# Fitting a small helical binder to arsenate reductase

This site on arsenate reductase poses a problem of mixed chemistry. A helical surface places leucines and a proline among charged side chains, while the neighboring loops are rich in arginine. A binder has to cover the nonpolar surface while offering partners, or access to water, to the charges around it.

Target sequence: MTDLTLYHNPRCSKSRGALELLEARGLTPTVVRYLETPLDAPQLRDLLAKLNISARQLLRSGEDEYKALNLADSSLSEAQLIDAMAAHPKLIERPILVAGERAVIGRPPEKILEILP

Starting binder, 73 residues long: NQHIPPALRLRFAIDAIMEAIQQRIIRRLNRRIDRLERMMKKARGDKKRRKKLQKRINKLKARIQKVNDVFYV

Backbone model:
């Protein structure tokens, strides 16, 4: 069986929608509440590789921390952005479904279907 | 790719509409804040006017926070 991990924020409607879609398919992912159990820098690097995106593409630019940390500054390195997300998990876009070596951001929730068998 | 249950498809459509409404409200509130901040720059040296403008800015920022809390999508 392919292990499924859903990085989940239960307050987020799209994150709830992704979980419900998996459950409607009879799938039971490992649910990680990343605001309570934060990802560290190595985990974020691995996730970005599976997503095949830059750290900047994973950032939530509407968060207070994004403004406070001046993350719009284009001179910030990939590593600096990853460290910011590790320290401030609210900055991380959600939901994220991981299936083996593939991952997708479930926005809209239907996108999770792209990596399911 | 695969079929989405009709009830979930409807809910996803409603969620998309709610997100569009949220973004429109936040964009409008930010434009009002931008105008007030420009007025703050023009009011240098006028303590009373700057204090009044800052109070209005703070109220709009609080409204943005409430909209984000209600429409947490």
């Amino acid at each position: 069986m392919t292990d499924l991990t859903l990085y989940h924020n239960p307050r987020c409607s799209k994150s709830r929608g992704a979980l419900e879609l998996l459950e409607a398919r009879g799938l039971t992912p490992t649910v990680v509440r990343y605001l309570e159990t934060p990802l560290d820098a190595p985990q974020l690097r691995d996730l970005l590789a599976k997503l095949n995106i830059s750290a900047r593409q994973l950032l939530r630019s509407g968060e207070d921390e994004y403004k406070a940390l001046n993350l719009a500054d284009s001179s910030l390195s990939e590593a600096q952005l990853i460290d910011a997300m590790a320290a401030h998990p609210k900055l991380i876009e959600r939901p994220i479904l991981v299936a083996g070596e593939r991952a997708v951001i479930g926005r809209p929730p239907e996108k999770i279907l792209e990596i399911l068998p | 790719n695969q079929h989405i249950p009709p009830a979930l498809r409807l809910r996803f459509a409603i969620d998309a509409i709610m997100e569009a409404i949220q973004q429109r409200i936040i964009r409008r509130l930010n434009r009002r804040i931008d105008r007030l901040e420009r007025m703050m720059k023009k009011a240098r040296g006028d303590k009373k006017r700057r204090k009044k403008l800052q109070k209005r800015i703070n109220k709009l920022k609080a409204r943005i926070q409430k909209v984000n809390d209600v429409f947490y999508v």

All structures and binding outcomes here are computed predictions, and none comes from an assay. Each design modifies the baseline, meaning the best binder so far, and is compared with it.

## The two terminal loops

According to the structural model, isoleucine in place of Gln2, serine in place of Pro5 and lysine in place of Arg27 together decrease binding. In the baseline, Pro5 rests against target Ala24, Gln2 grazes target Arg25 and Leu113, and Arg27 has no lasting contact. The variant cannot be placed reliably on the target. Losing proline's rigidity and packing may matter, but no single substitution can be blamed.

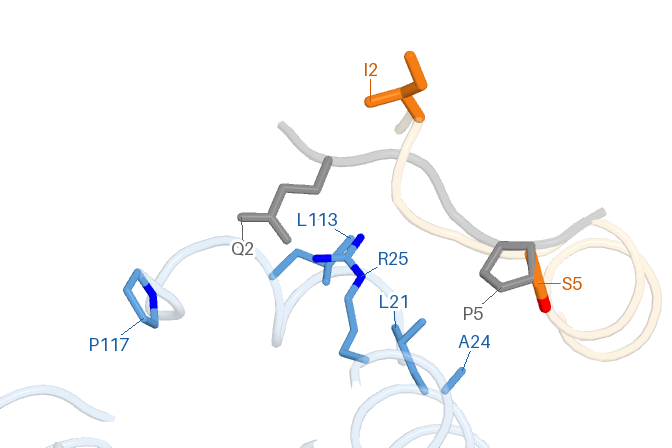
Isoleucine in place of Gln2 and serine in place of Pro5, overlaid on the earlier pose, with old side chains gray, new ones orange, and target residues including Ala24, Arg25 and Leu113 blue. Each close-up shows one of several predicted models, with close polar atoms joined by dashes; the description keeps to bonds found in a majority of the models.

The design with glutamine in place of Asn1 is predicted to perform on par with the baseline. Neither amide engages the target steadily.

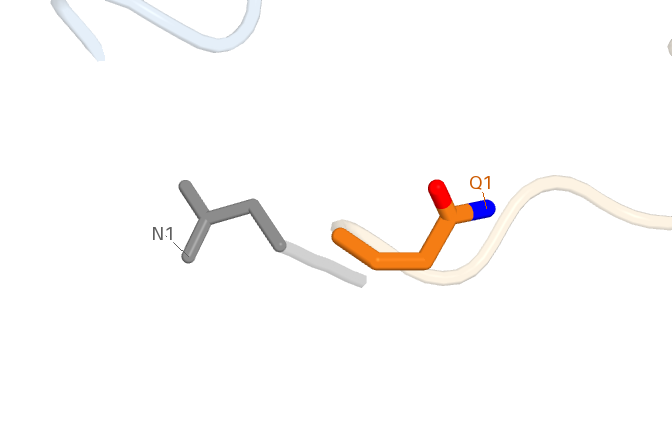
Glutamine in place of Asn1, with the old binder overlaid on the new pose and no target residue nearby.

With aspartate in place of Tyr72, the binder is expected to bind about as tightly. Tyrosine hydrogen-bonds to target Asn9 and lies against Arg11 and Cys12. Aspartate keeps the Cys12 contact and forms a salt bridge with target Arg94, while binder Val73 loses its backbone hydrogen bond to target Arg107. Gains and losses may cancel, and tyrosine stays.

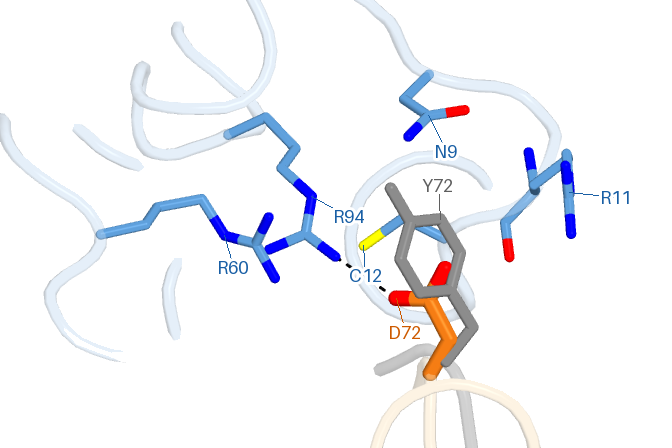
Aspartate in place of Tyr72, near target Asn9, Arg11, Cys12 and Arg94.

## The first helix and the chain ends

Next comes the binder carrying arginine in place of Leu8, which is predicted to underperform the baseline by a wide margin. Leucine nestles against target Glu20 and Leu21, whereas the arginine design has no dependable pose. Arginine could in principle pair with that glutamate, but this position appears to need compact nonpolar packing.

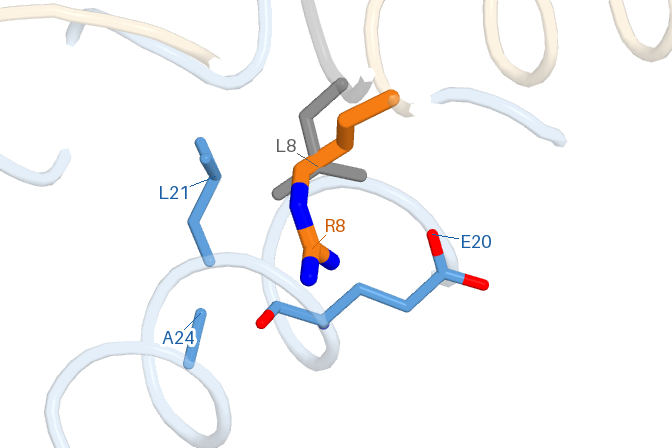
Arginine in place of Leu8, near target Glu20, Leu21 and Ala24.

In the model, combining histidine in place of Phe12, asparagine in place of Asp15 and aspartate in place of Val73 sharply decreases binding. Phe12 originally covers target Gly17, Pro109 and Glu110. Asp15 hydrogen-bonds to target Ser13 and pairs with Lys14, and the Val73 backbone bonds to target Arg94 and Arg107. No reliable arrangement emerges for the variant. The more polar ring, the lost salt bridge or the added terminal charge could each contribute.

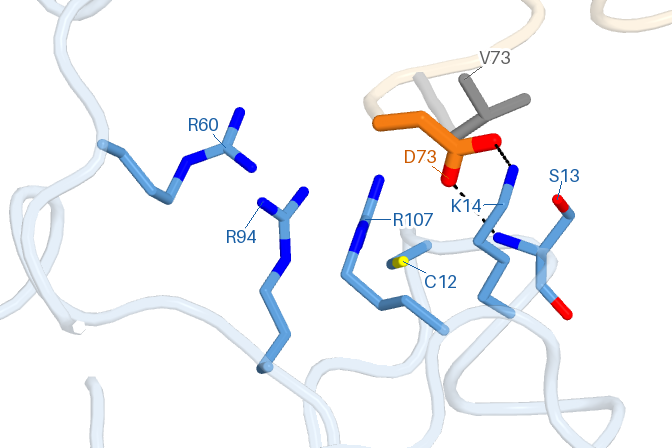
Aspartate in place of Val73, near target Lys14, Arg60, Arg94 and Arg107.

The design with aspartate in place of Asn1 is computed to perform much like the baseline. Neither residue holds a target contact, so the added charge seems to find no partner. The starting binder remains the baseline.

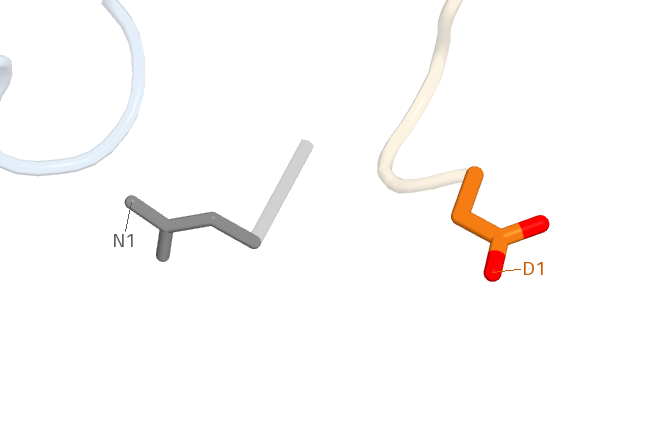
Aspartate in place of Asn1, with the old binder overlaid on the new pose and no target residue nearby.

## The second helix and the terminal loops

With lysine in place of Asn68, the binder is expected to bind more tightly. Asparagine has no steady partner, but lysine hydrogen-bonds to the backbone of target Gly62, beside the acidic Glu63 and Asp64. Its reach and positive charge plausibly suit this patch, even though binder Tyr72 loses its bond to target Asn9. Lys68 is carried forward.

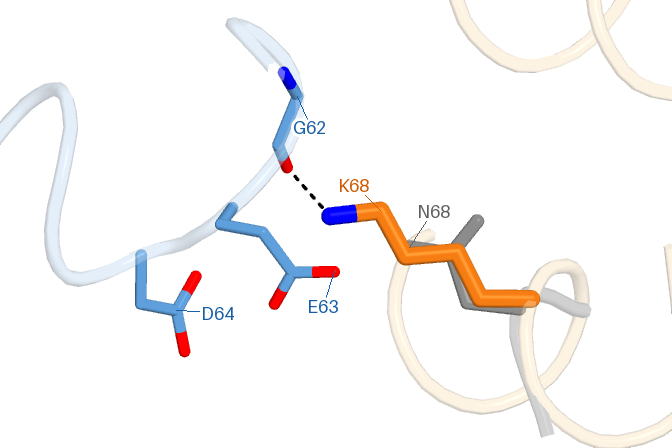
Lysine in place of Asn68, near target Gly62, Glu63 and Asp64.

The binder carrying glutamine in place of Asn1, serine in place of Ala7 and lysine in place of Ala62 matches the new baseline in predicted binding. None of the original residues holds a target contact, and afterward only Gln1 brushes target Leu113. These substitutions are not kept.

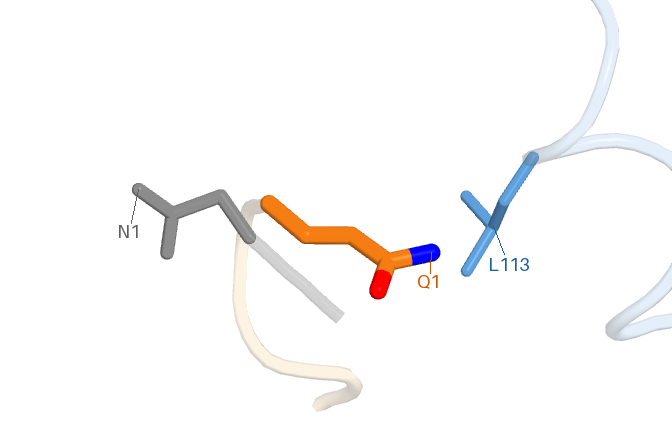
Glutamine in place of Asn1, near target Leu113.

According to the structural model, serine in place of Val73 increases binding. The residue's backbone hydrogen bond shifts from target Arg94 to Arg107. The serine hydroxyl shows no contact of its own, so the benefit may come from how the tail settles. Ser73 joins Lys68 in the baseline.

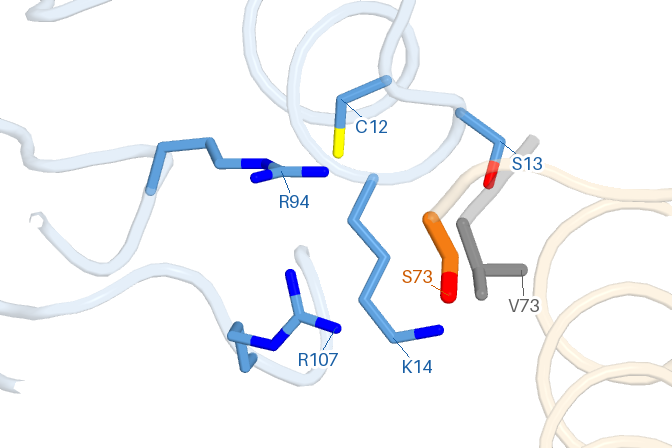
Serine in place of Val73, near target Ser13, Lys14, Arg94 and Arg107.

The design with glycine in place of Phe71 is predicted to perform on par with the baseline. Packing against target Ser13 gives way to hydrogen bonds from the glycine backbone. Binder Tyr72 leaves target Arg11 and Cys12, packs against Ser13, and moves its backbone bond from Ser13 to Lys14. The Ser73 backbone also reaches target Arg60. This looks like an even exchange, and Phe71 stays.

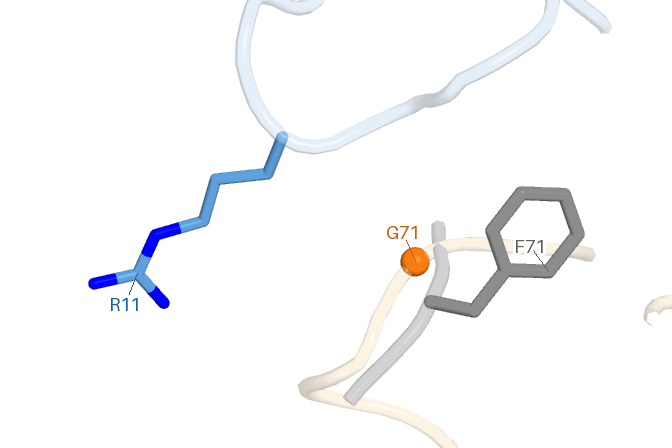
Glycine in place of Phe71, near target Arg11, with the old binder overlaid on the new pose.

With glutamine in place of Asn1, the current baseline is expected to bind about as tightly as before. Again, neither residue makes a lasting contact.

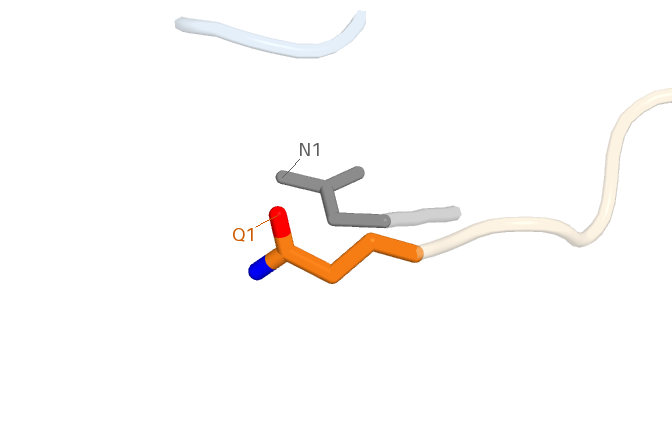
Glutamine in place of Asn1, with no target residue close enough to draw.

## Around the target's basic patch

The binder carrying aspartate in place of Glu19 underperforms the baseline in predicted binding. Glutamate forms salt bridges with target Lys14 and Arg107, while aspartate, one methylene shorter, retains only Lys14. Binder Phe12 also loses contact with target Leu21, and target Ser13 loses both the packing of Phe71 and the backbone bond from Tyr72. Since the charge is unchanged, reach is the likely issue.

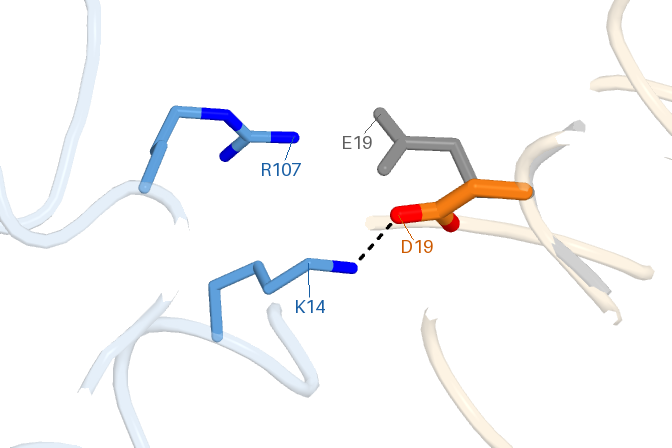
Aspartate in place of Glu19, near target Lys14 and Arg107.

In the model, glutamate in place of Ser73 greatly decreases binding. The backbone bond to target Arg107 disappears, and glutamate only skims target Arg11, Arg60 and Arg94. Binder Asp15 loses its bonds to target Ser13 and Lys14, and Phe12 parts from target Leu21. Nearby arginines do not guarantee a salt bridge, and a long acid here seems to disturb the seating of the first helix.

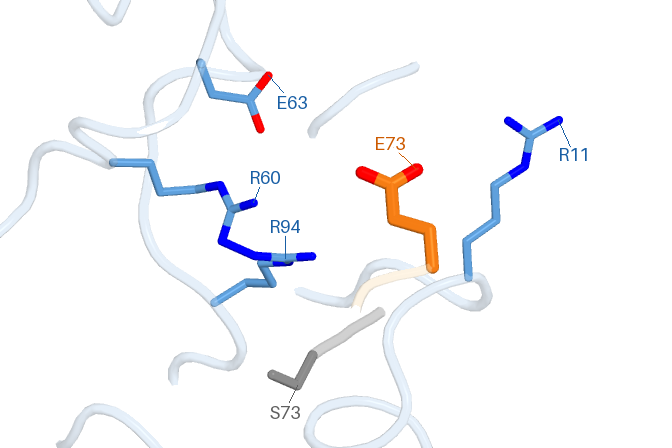
Glutamate in place of Ser73, near target Arg11, Arg60, Glu63 and Arg94, with the old binder overlaid on the new pose.

The design with asparagine in place of Ile4, glutamine in place of Glu19 and arginine in place of Tyr72 is predicted to perform far worse than the baseline. Beforehand, Ile4 sits against target Leu21, Glu110 and Leu113, Glu19 bridges target Lys14 and Arg107, and Tyr72 contacts target Arg11, Cys12, Ser13 and Arg94. The variant's placement is uncertain. Lost nonpolar packing, lost salt bridges and repulsion between arginines are all plausible causes that this design cannot separate.

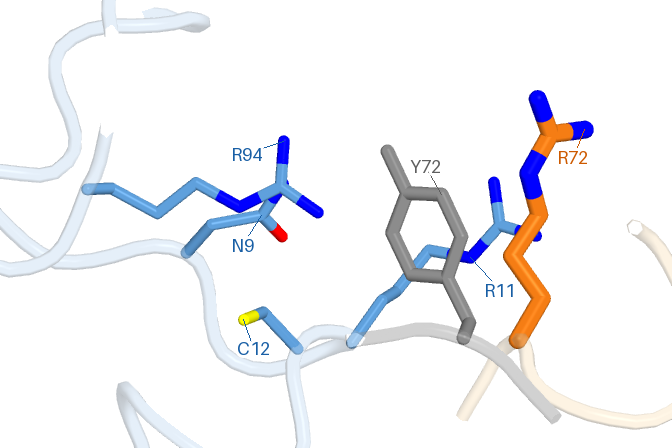
Arginine in place of Tyr72, overlaid on the earlier pose near target Asn9, Arg11, Cys12 and Arg94.

## The helix flanks and both ends of the binder

With methionine in place of Arg63, the binder is expected to bind about as tightly. This second-helix position has no persistent target contact with either side chain.

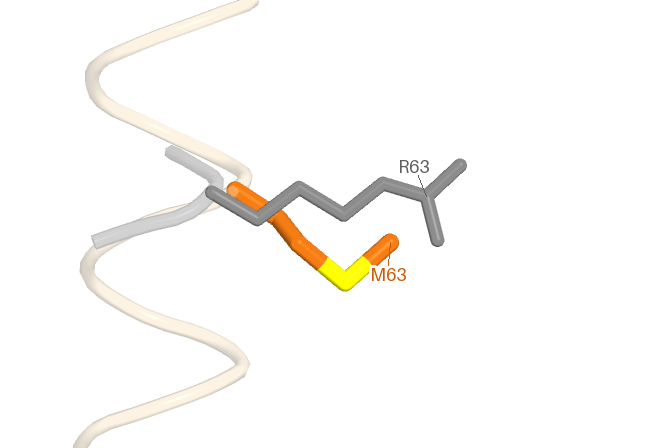
Methionine in place of Arg63, with no target residue close enough to draw.

The binder carrying isoleucine in place of Gln2 matches the baseline in modelled binding. Glutamine lightly touches target Arg25 and Leu113, and isoleucine grazes only Arg25. This hints that the first design suffers from its other substitutions, although the baseline has since changed.

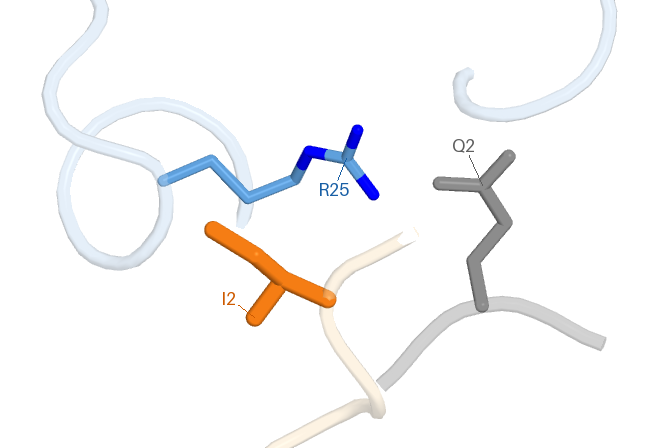
Isoleucine in place of Gln2, near target Arg25, with the old binder overlaid on the new pose.

According to the structural model, methionine in place of the binder's Arg11 leaves binding essentially unaffected. Arginine pairs with target Glu20 but also sits near the positive target Arg16. Methionine just brushes target Gly17 and Glu20, and binder Phe71 loses contact with target Ser13. Removing an attraction and a repulsion together may balance out, and the baseline is unchanged.

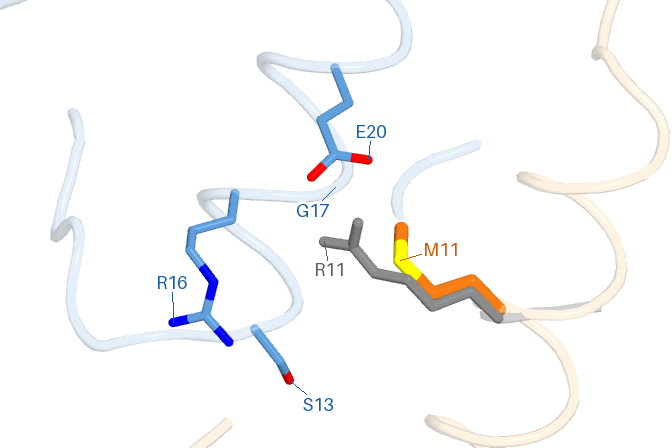
Methionine in place of binder Arg11, near target Ser13, Arg16, Gly17 and Glu20.

The design with isoleucine in place of Val67, glycine in place of Phe71 and valine in place of Ser73 is predicted to perform better than the baseline. Position 67 has no steady contact before or after. Gly71 trades packing against target Ser13 for backbone hydrogen bonds to it, and the backbone at position 73 switches from target Arg107 to Arg60 and Arg94. Binder Tyr72 now leans on target Ser13, giving up its backbone bond there and its packing against target Arg11 and Cys12. Farther away, binder Asp15 gains packing against target Lys14, and binder Asp34 pairs with target Lys67.

All three substitutions are kept. Glycine alone brings no predicted gain, and serine is favored over valine when Phe71 is present, so the benefit may depend on the combination. Ile67 is never tested alone.

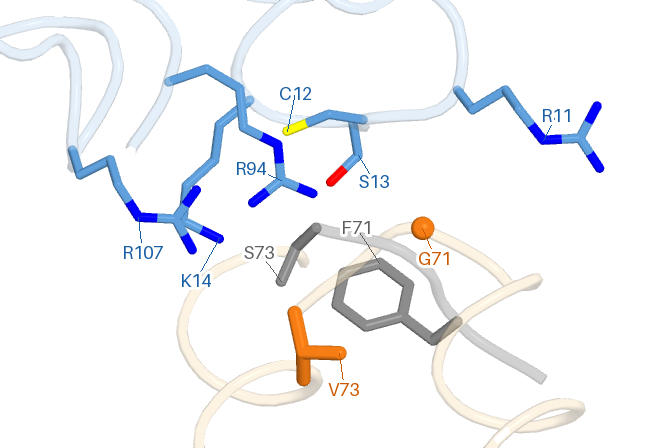
Valine in place of Ser73 and glycine in place of Phe71, near target Ser13, Lys14, Arg94 and Arg107.

## The whole interface

This last design is the best overall, with a confidently modelled interface and far better predicted binding than the start. It carries Ile67, Lys68 and Gly71, while position 73 returns to its original valine.

Final sequence: NQHIPPALRLRFAIDAIMEAIQQRIIRRLNRRIDRLERMMKKARGDKKRRKKLQKRINKLKARIQKIKDVGYV

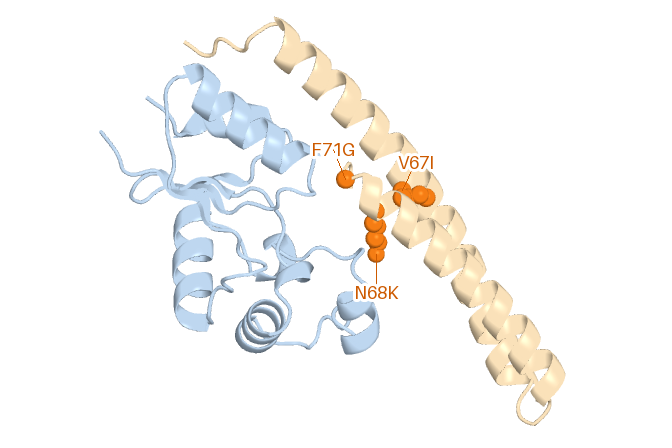
The final complex, with the target pale blue, the binder pale orange and the side chains that differ from the start as orange spheres.

The predictions favor nonpolar side chains at binder Ile4, Pro5, Leu8 and Phe12, covering the target surface around Leu21, Ala24, Pro109 and Leu113. Of these, only Leu8 is tested alone. They also favor acids facing target Lys14: Asp15, and a glutamate at position 19 long enough to reach Arg107 as well.

On the second helix, lysine is preferred at position 68, where it bonds to target Gly62 and, in the final complex, Asp64. Binder Asp34 and Glu37 complement target Lys67. The favored tail, Gly71, Tyr72 and Val73, offers backbone hydrogen bonds to target Ser13, Lys14, Arg60 and Arg94, and its residues are best judged together.

Binder positions 1, 2, 11 and 63 tolerate the single substitutions tried. The predictions argue against arginine at position 8, a shorter acid at position 19, and glutamate at position 73, however inviting the nearby arginines look.